# A nanobody on the DUF6894 domain-containing protein: interface contacts and substitutions

## The surface the binder covers

The binder covers a face of the bacterial DUF6894 domain-containing protein built mainly from strands and the loops beside them. Greasy side chains lie across it, with charged ones close by. The complexes described here are computer models, and every statement about how well a candidate binds is a prediction drawn from them, not a measurement.

Target sequence: MPRFFFHIRDGATLIEDPDGSELPDLAAAREEAAQGARFLLAEKLKAGEVLDGQRFEITSAEGVVLALLLFKDLVKLR

Starting nanobody sequence: EVQLVESGGGLVQAGGSLRLSCVASGITIAGKQLAWYRQPPGNERDWVATIKDDGTYYADSVKGRFTVSRDNAKNTLYLQMNSLEPEDTATYYCWDYYNDIWGQGTLVTVSS

A model of the two together, with the target as the first chain:
């Protein structure tokens, strides 16, 4: 299975995922990232923190960014 | 300021070819990580191809049909698209990883 790295970008700051995860395809990686982002957003909301400004950069072992997932895009508001 | 401008999109029949261009200004593209993404109608933006200093990389769905390249003298990124299929229909964007800058996109429509 390919290995995907879930780096978090916040402006100029990159928090690297040092280990990555083996997942069957990019669709699985997108879902894994979405679950992680929801947990992180919930923690920020509990702490009264700003929810904007972060994204996952789903990255291959070769350093290629394969997908971007903006955390705020997971927030569903009417 | 960094700016990317895509062109070359249009309507093409299945099996046809198109070449997209992305002209960069405010940045020198030589040696940089630049990518093509595409957004099919009603869908999320999908990675297509990346050029880095160590080579080129392609999504499985386009391998063997698409070629990413650059002309450093013209400061332009290209995407050669051959053997086009209806599922290639999308708005194509170029992306500068380091500056996090996107172009405005160019629409490619592949008819069956």

Residues are numbered sequentially along each chain, so antibody numbering schemes do not apply.

In the starting model, binder framework residue W47 packs on target V64 and L66, while W102 packs on L68. The Y37 side chain hydrogen-bonds to the backbone of V65. Binder E44 and D46 form salt bridges with target R30. From CDR2, T50 packs on V64, Y57 packs on E62 and V64, and the K52 side chain hydrogen-bonds to the backbone of E62. From CDR3, W95 packs on V65 and L68, Y97 packs on V65 and hydrogen-bonds to R9 and E57, and D100 forms a salt bridge with R55.

## All three CDRs at the loop and strand edge

The first candidate combines Q33H in CDR1, D54S in CDR2 and Y98K in CDR3. It is a better predicted binder than the starting design and becomes the template. H33 touches target G63 only lightly, where Q33 also brushed V64 and V65, and positions 54 and 98 have no steady target contact before or after. Elsewhere, Y37 gains packing on L68 and K52 gains a bond to the backbone of G63, but W95 loses L68 and Y97 loses its bonds to R9 and E57. These mixed changes do not show which substitution helps.

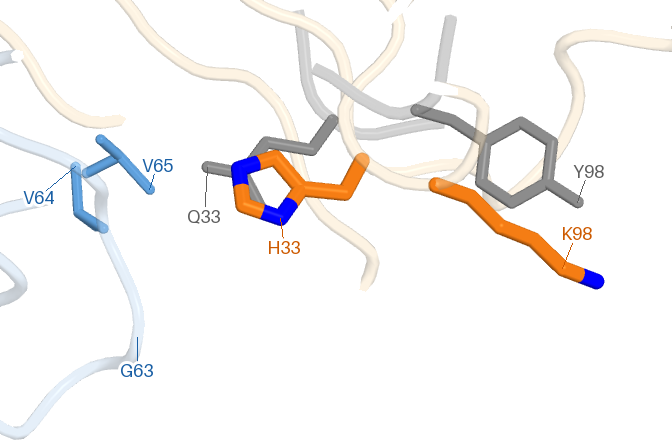
Close-up of Q33H and Y98K near target G63, V64 and V65, with the old side chains gray, the new ones orange and the target residues blue. Each close-up shows one of several predicted models, with close polar atoms joined by dashes; the text follows the consensus of the predictions, so the two can differ.

## CDR2 against V64

The next candidate carries T50I alone. Its predicted binding is far weaker, so the template stands. T50 packs on target V64, and the model offers no trustworthy placement for I50. Isoleucine is greasy like V64, so the contacts do not explain the drop; its extra bulk is one possible cause.

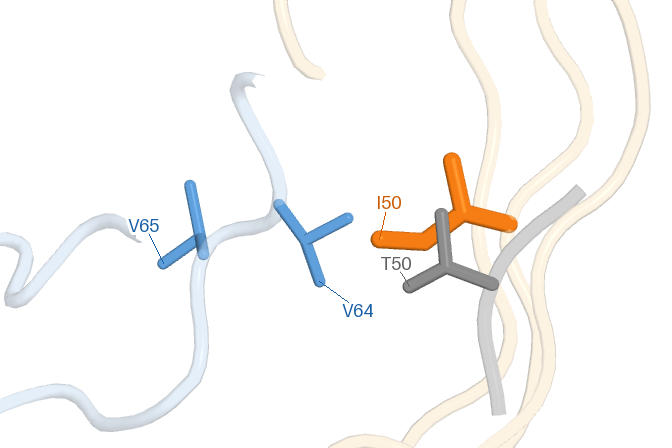
Close-up of T50I near target V64 and V65.

## CDR2 and CDR3 together

Y57V in CDR2 joins Y97S and D100T in CDR3 in the following candidate, a far poorer predicted binder that leaves the template unchanged. In the template, Y57 packs on target E62 and V64, Y97 packs on V65, and D100 packs on R9 while holding its salt bridge with R55. The new complex is not confidently placed. Losing the negative charge opposite R55 may contribute, but the three effects cannot be separated.

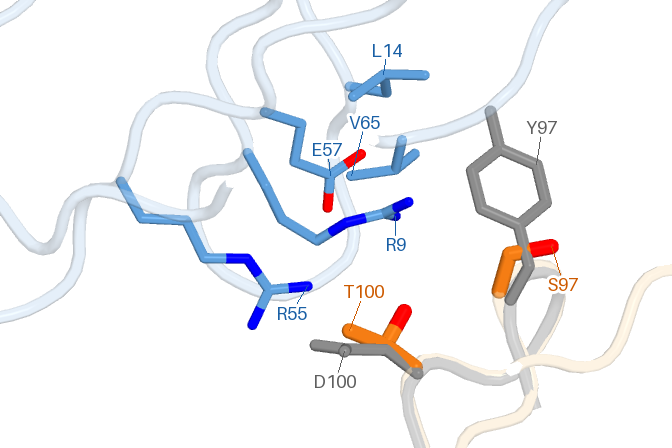
Close-up of Y97S and D100T, laid onto the earlier design's pose, near target R9, L14, R55, E57 and V65.

Another candidate places leucine at three positions: H33L, Y57L and Y97L. Predicted binding is again far weaker, and the template is kept. H33 has only a light touch on target G63 to lose, whereas Y57 packs on E62 and V64 and Y97 packs on V65. With no reliable pose for the leucines, the contacts cannot assign the loss to any one of them.

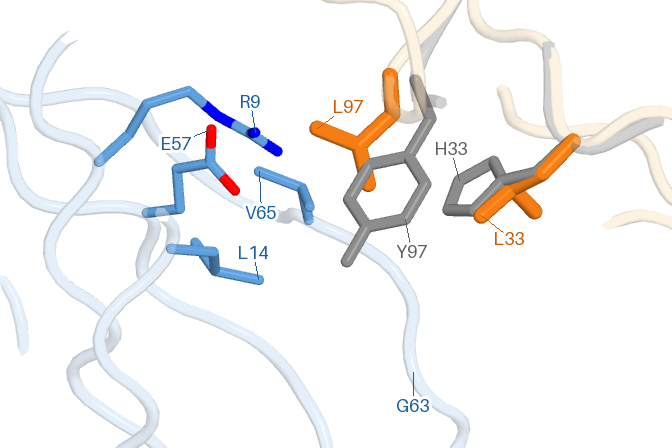
Close-up of H33L and Y97L, laid onto the earlier design's pose, near target R9, L14, E57, G63 and V65.

## Position 97 between R9 and E57

Y97R is tested alone in CDR3. Predicted binding is essentially unchanged, and the template stays in place. R97 keeps the packing on target V65 and adds a salt bridge with E57 and a backbone hydrogen bond to R9, while W95 gains packing on E57. Against this, K52 loses its bond to the backbone of G63, and the new positive charge sits close to that of R9. Attraction to E57 and repulsion from R9 may roughly cancel.

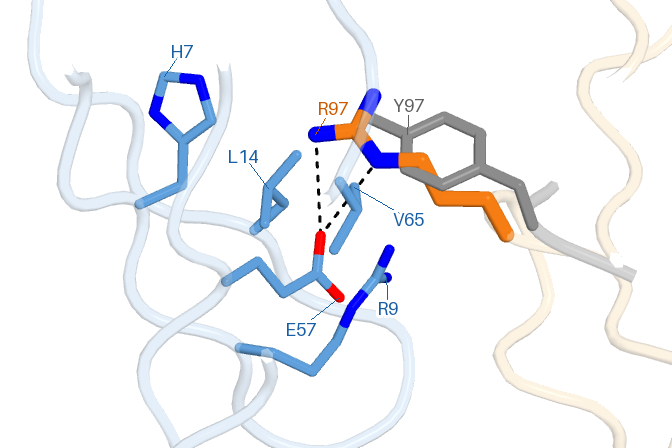
Close-up of Y97R near target H7, R9, L14, E57 and V65.

## Position 100 opposite R55

D100E, a single substitution in CDR3, keeps the negative charge but lengthens the side chain. The candidate is a far poorer predicted binder, and the template is retained. D100 packs on target R9 and forms a salt bridge with R55; E100 has no dependable pose. Because the charge is the same, the longer side chain may be what fits badly.

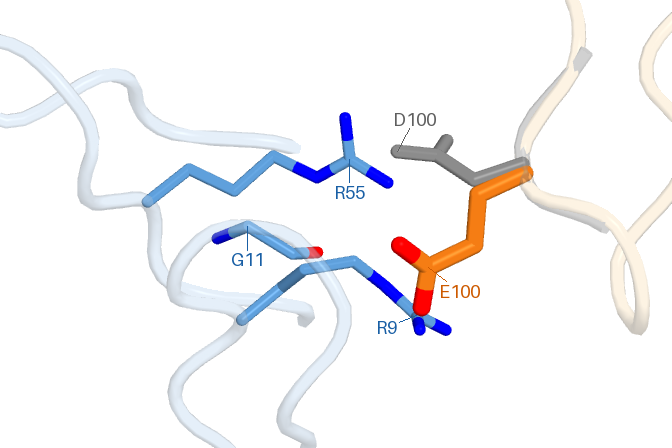
Close-up of D100E, laid onto the earlier design's pose, near target R9, G11 and R55.

T50F and Y57P in CDR2 are next combined with D100T in CDR3. This candidate is predicted to bind far more weakly, so it does not replace the template. The template contacts at stake are those of T50 with target V64, Y57 with E62 and V64, and D100 with R9 and R55. None can be followed into the new model, whose pose is uncertain. Threonine cannot supply the charge that aspartate offers R55, though the CDR2 changes may matter as much.

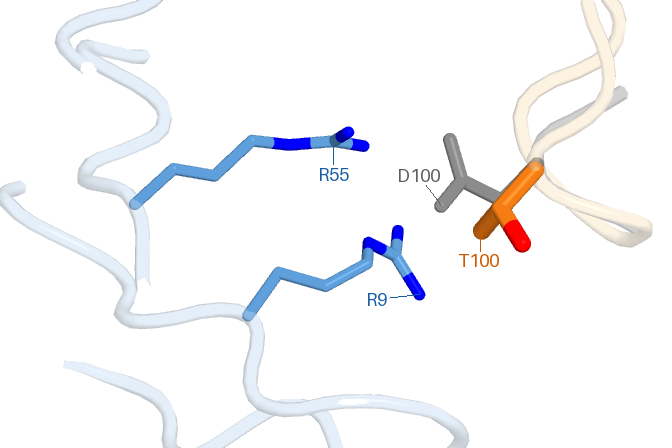
Close-up of D100T, laid onto the earlier design's pose, near target R9 and R55.

D100G strips the side chain from position 100 and changes nothing else. Predicted binding falls far below that of the template, which remains the reference. Glycine has no side chain with which to keep the packing on target R9 or the salt bridge with R55. Losing them is a likely reason for the drop, although the new complex has no confident placement.

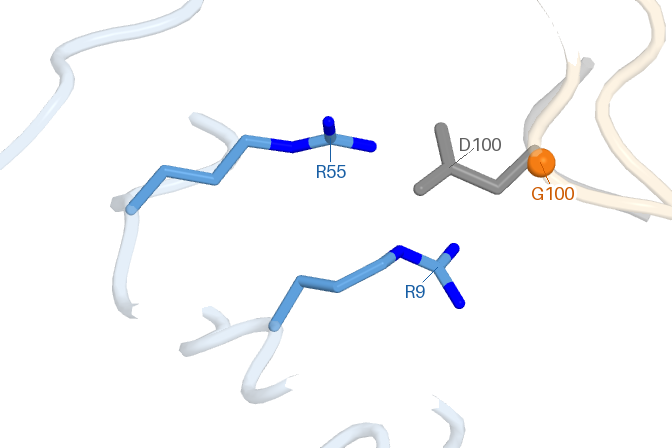
Close-up of D100G, laid onto the earlier design's pose, near target R9 and R55.

## Position 97 beside V65

Y97V returns to CDR3 with a smaller, greasy side chain. The candidate is a better predicted binder and becomes the new template. V97 gives up the tyrosine's packing on target V65 but makes a backbone hydrogen bond to R9. W95 now packs on E57 and L68, while K52 loses its bond to the backbone of G63. The smaller side chain may let W95 settle more fully against the target.

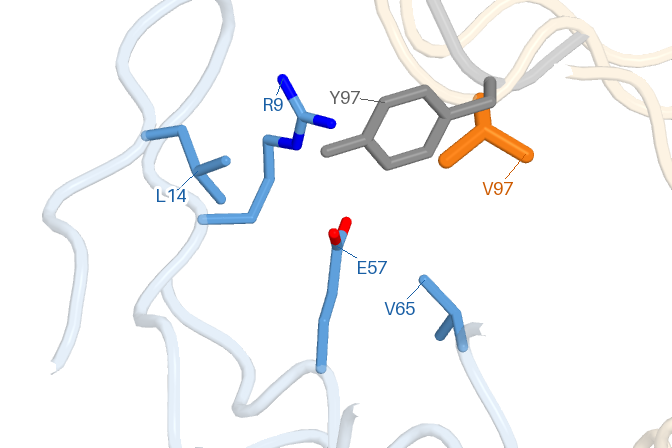
Close-up of Y97V near target R9, L14, E57 and V65.

## The CDR2 and CDR3 contacts in combination

One candidate built on this template joins K52F in CDR2 to V97Y and D100P in CDR3. It is a far poorer predicted binder and is not carried forward. K52 only grazes target E62, G63 and V64, V97 holds its backbone bond to R9, and D100 packs on R9 and pairs with R55, despite lying near the like charge of E57. The new pose is unreliable. Proline removes the charge facing R55, a plausible but unisolated part of the loss.

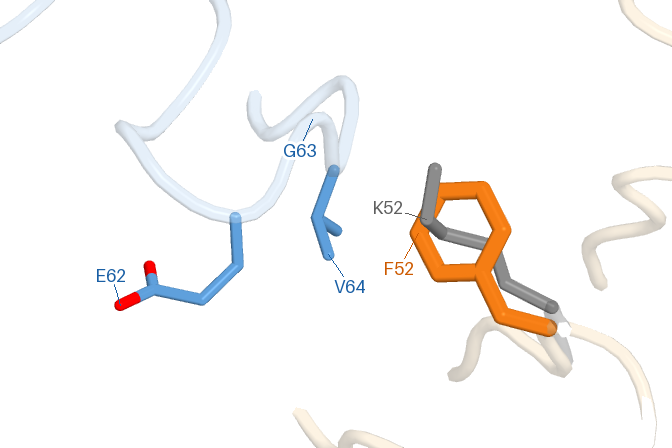
Close-up of K52F, laid onto the earlier design's pose, near target E62, G63 and V64.

D100E is now tried alone on the V97 template. Predicted binding is far weaker here too, and the template holds. This time the contacts can be read: E100 keeps the salt bridge with target R55 and the nearby like charge of E57, but loses the packing on R9. E44 also moves away from the like charge of D73, which should not hurt. The salt bridge alone therefore appears insufficient, and the longer side chain may suit this site less well.

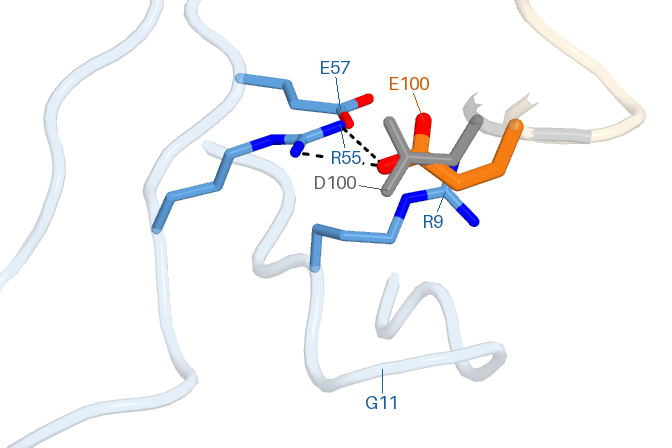
Close-up of D100E near target R9, G11, R55 and E57.

W95F, V97I and D100E together change three CDR3 positions. The result is a far poorer predicted binder, leaving the template as it was. W95 packs on target E57, V65 and L68, V97 bonds through its backbone to R9, and D100 engages R9 and R55. The replacements have no confident pose. D100E alone is already predicted to be costly, so the separate effects of F95 and I97 stay hidden.

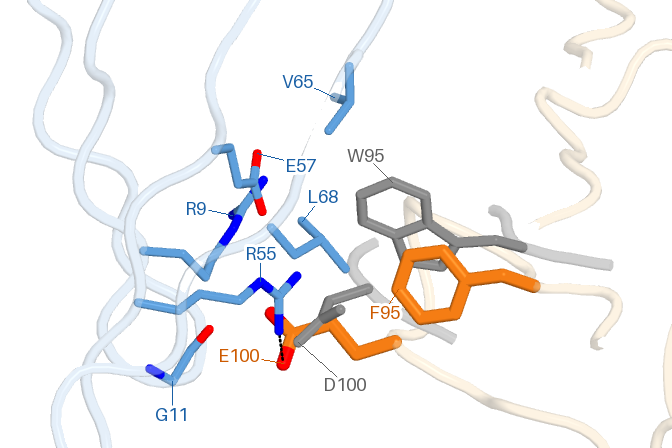
Close-up of W95F and D100E near target R9, G11, R55, E57, V65 and L68.

D100Y puts a large aromatic side chain at position 100. As a single substitution it gives far weaker predicted binding, and the template is unchanged. The aspartate's packing on target R9 and salt bridge with R55 have no confidently modelled replacement. Tyrosine is bulkier and normally uncharged, so it cannot offer R55 the same ionic partner.

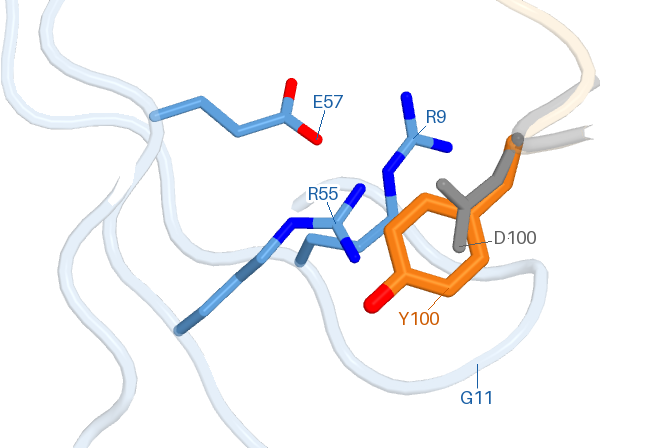
Close-up of D100Y, laid onto the earlier design's pose, near target R9, G11, R55 and E57.

K52N in CDR2 accompanies K98L and D100K in CDR3 in another candidate. It is far poorer as a predicted binder, so the template persists. K52 makes light contact with target E62, G63 and V64, K98 forms a backbone hydrogen bond to R9, and D100 engages R9 and R55. No trustworthy pose shows what replaces them. Lysine at 100 would bring positive charge towards two arginines, a likely source of repulsion, but the other changes may contribute.

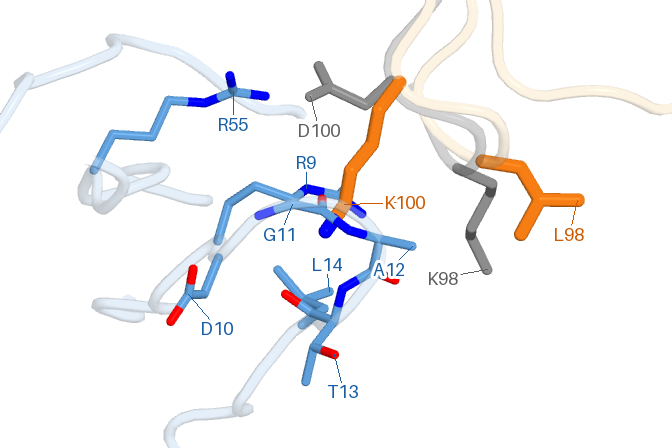
Close-up of K98L and D100K, laid onto the earlier design's pose, near target R9, D10, G11, A12, T13, L14 and R55.

Y57L, V97N and K98H form a candidate that leaves D100 intact. Its predicted binding is nevertheless far weaker, and it is set aside. Y57 packs on target E62 and V64, while V97 and K98 each make a backbone hydrogen bond to R9. The new residues lack a confident placement, and the contacts do not show which substitution matters most.

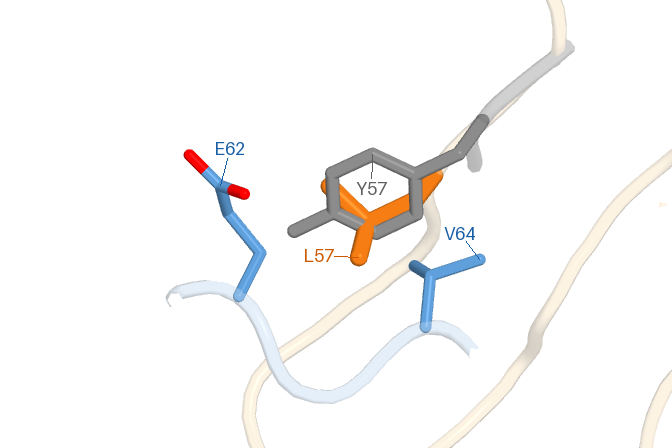
Close-up of Y57L near target E62 and V64.

H33N in CDR1, D53P in CDR2 and V97Y in CDR3 make up a further candidate. It, too, is a far poorer predicted binder than the template. N33 keeps the light touch on target G63, and position 53 has no steady contact in either model. Y97 regains packing on V65 but gives up the backbone bond to R9, and W95 loses L68. Those losses may contribute, but the contacts do not reveal what N33 or P53 adds.

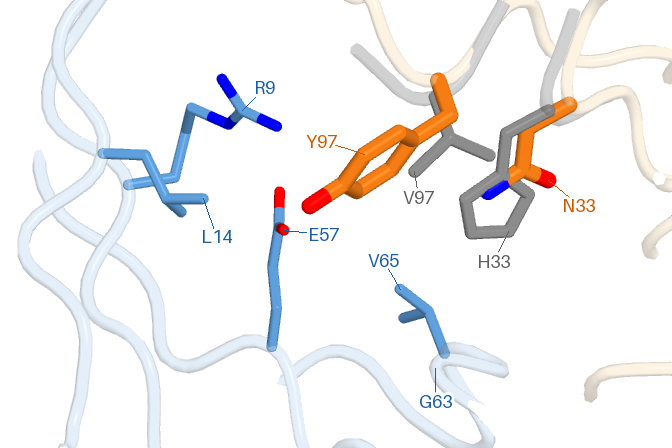
Close-up of H33N and V97Y near target R9, L14, E57, G63 and V65.

## The resulting interface

The best design is therefore the template carrying Q33H, D54S, Y97V and Y98K. It is a far better predicted binder than the starting nanobody, with moderate confidence in its modelled interface.

Final nanobody sequence: EVQLVESGGGLVQAGGSLRLSCVASGITIAGKHLAWYRQPPGNERDWVATIKDSGTYYADSVKGRFTVSRDNAKNTLYLQMNSLEPEDTATYYCWDVKNDIWGQGTLVTVSS

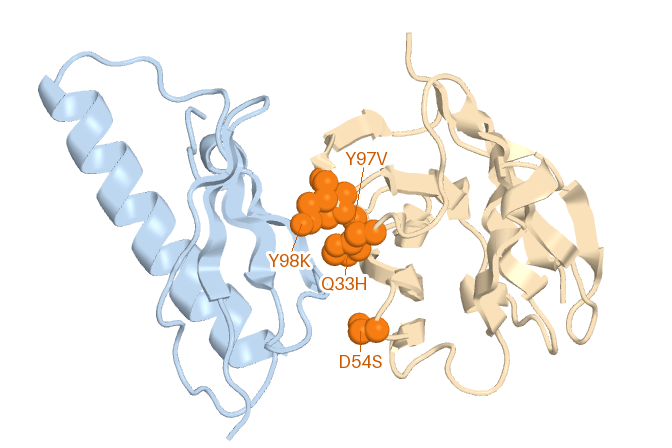
The whole final complex, with the target pale blue, the binder pale orange and the side chains that differ from the start shown as orange spheres.

## What this target wants from a binder

The predictions favor a short, negatively charged side chain at position 100. Aspartate both packs on target R9 and pairs with R55, and every replacement tried there accompanies a large predicted loss. Glutamate, glycine and tyrosine do so as single substitutions, so neither charge alone nor bulk alone appears to suffice. Threonine, proline and lysine appear only in combinations, which leaves their individual effects less certain.

At position 97, valine is favored over tyrosine, and arginine performs about as well as tyrosine. Serine, leucine, isoleucine and asparagine remain unresolved because each arrives with other changes. Valine's advantage coincides with broader W95 packing on E57, V65 and L68, which makes a large aromatic residue at 95 sensible to keep, though W95F is never isolated.

In CDR2, the predictions favor small, polar threonine at 50 and advise against isoleucine, even beside greasy V64. Y57 covers E62 and V64 and is worth keeping, but its replacements are tested only in combinations. Aromatic framework residues Y37, W47 and W102 cover the greasy strip from V64 to L68; they are never varied, so their importance is inferred from contacts alone. The backbone bonds from 97 and 98 to R9 suggest preserving the shape of CDR3 as well as its side chains. The separate contributions of H33, S54 and K98 remain open.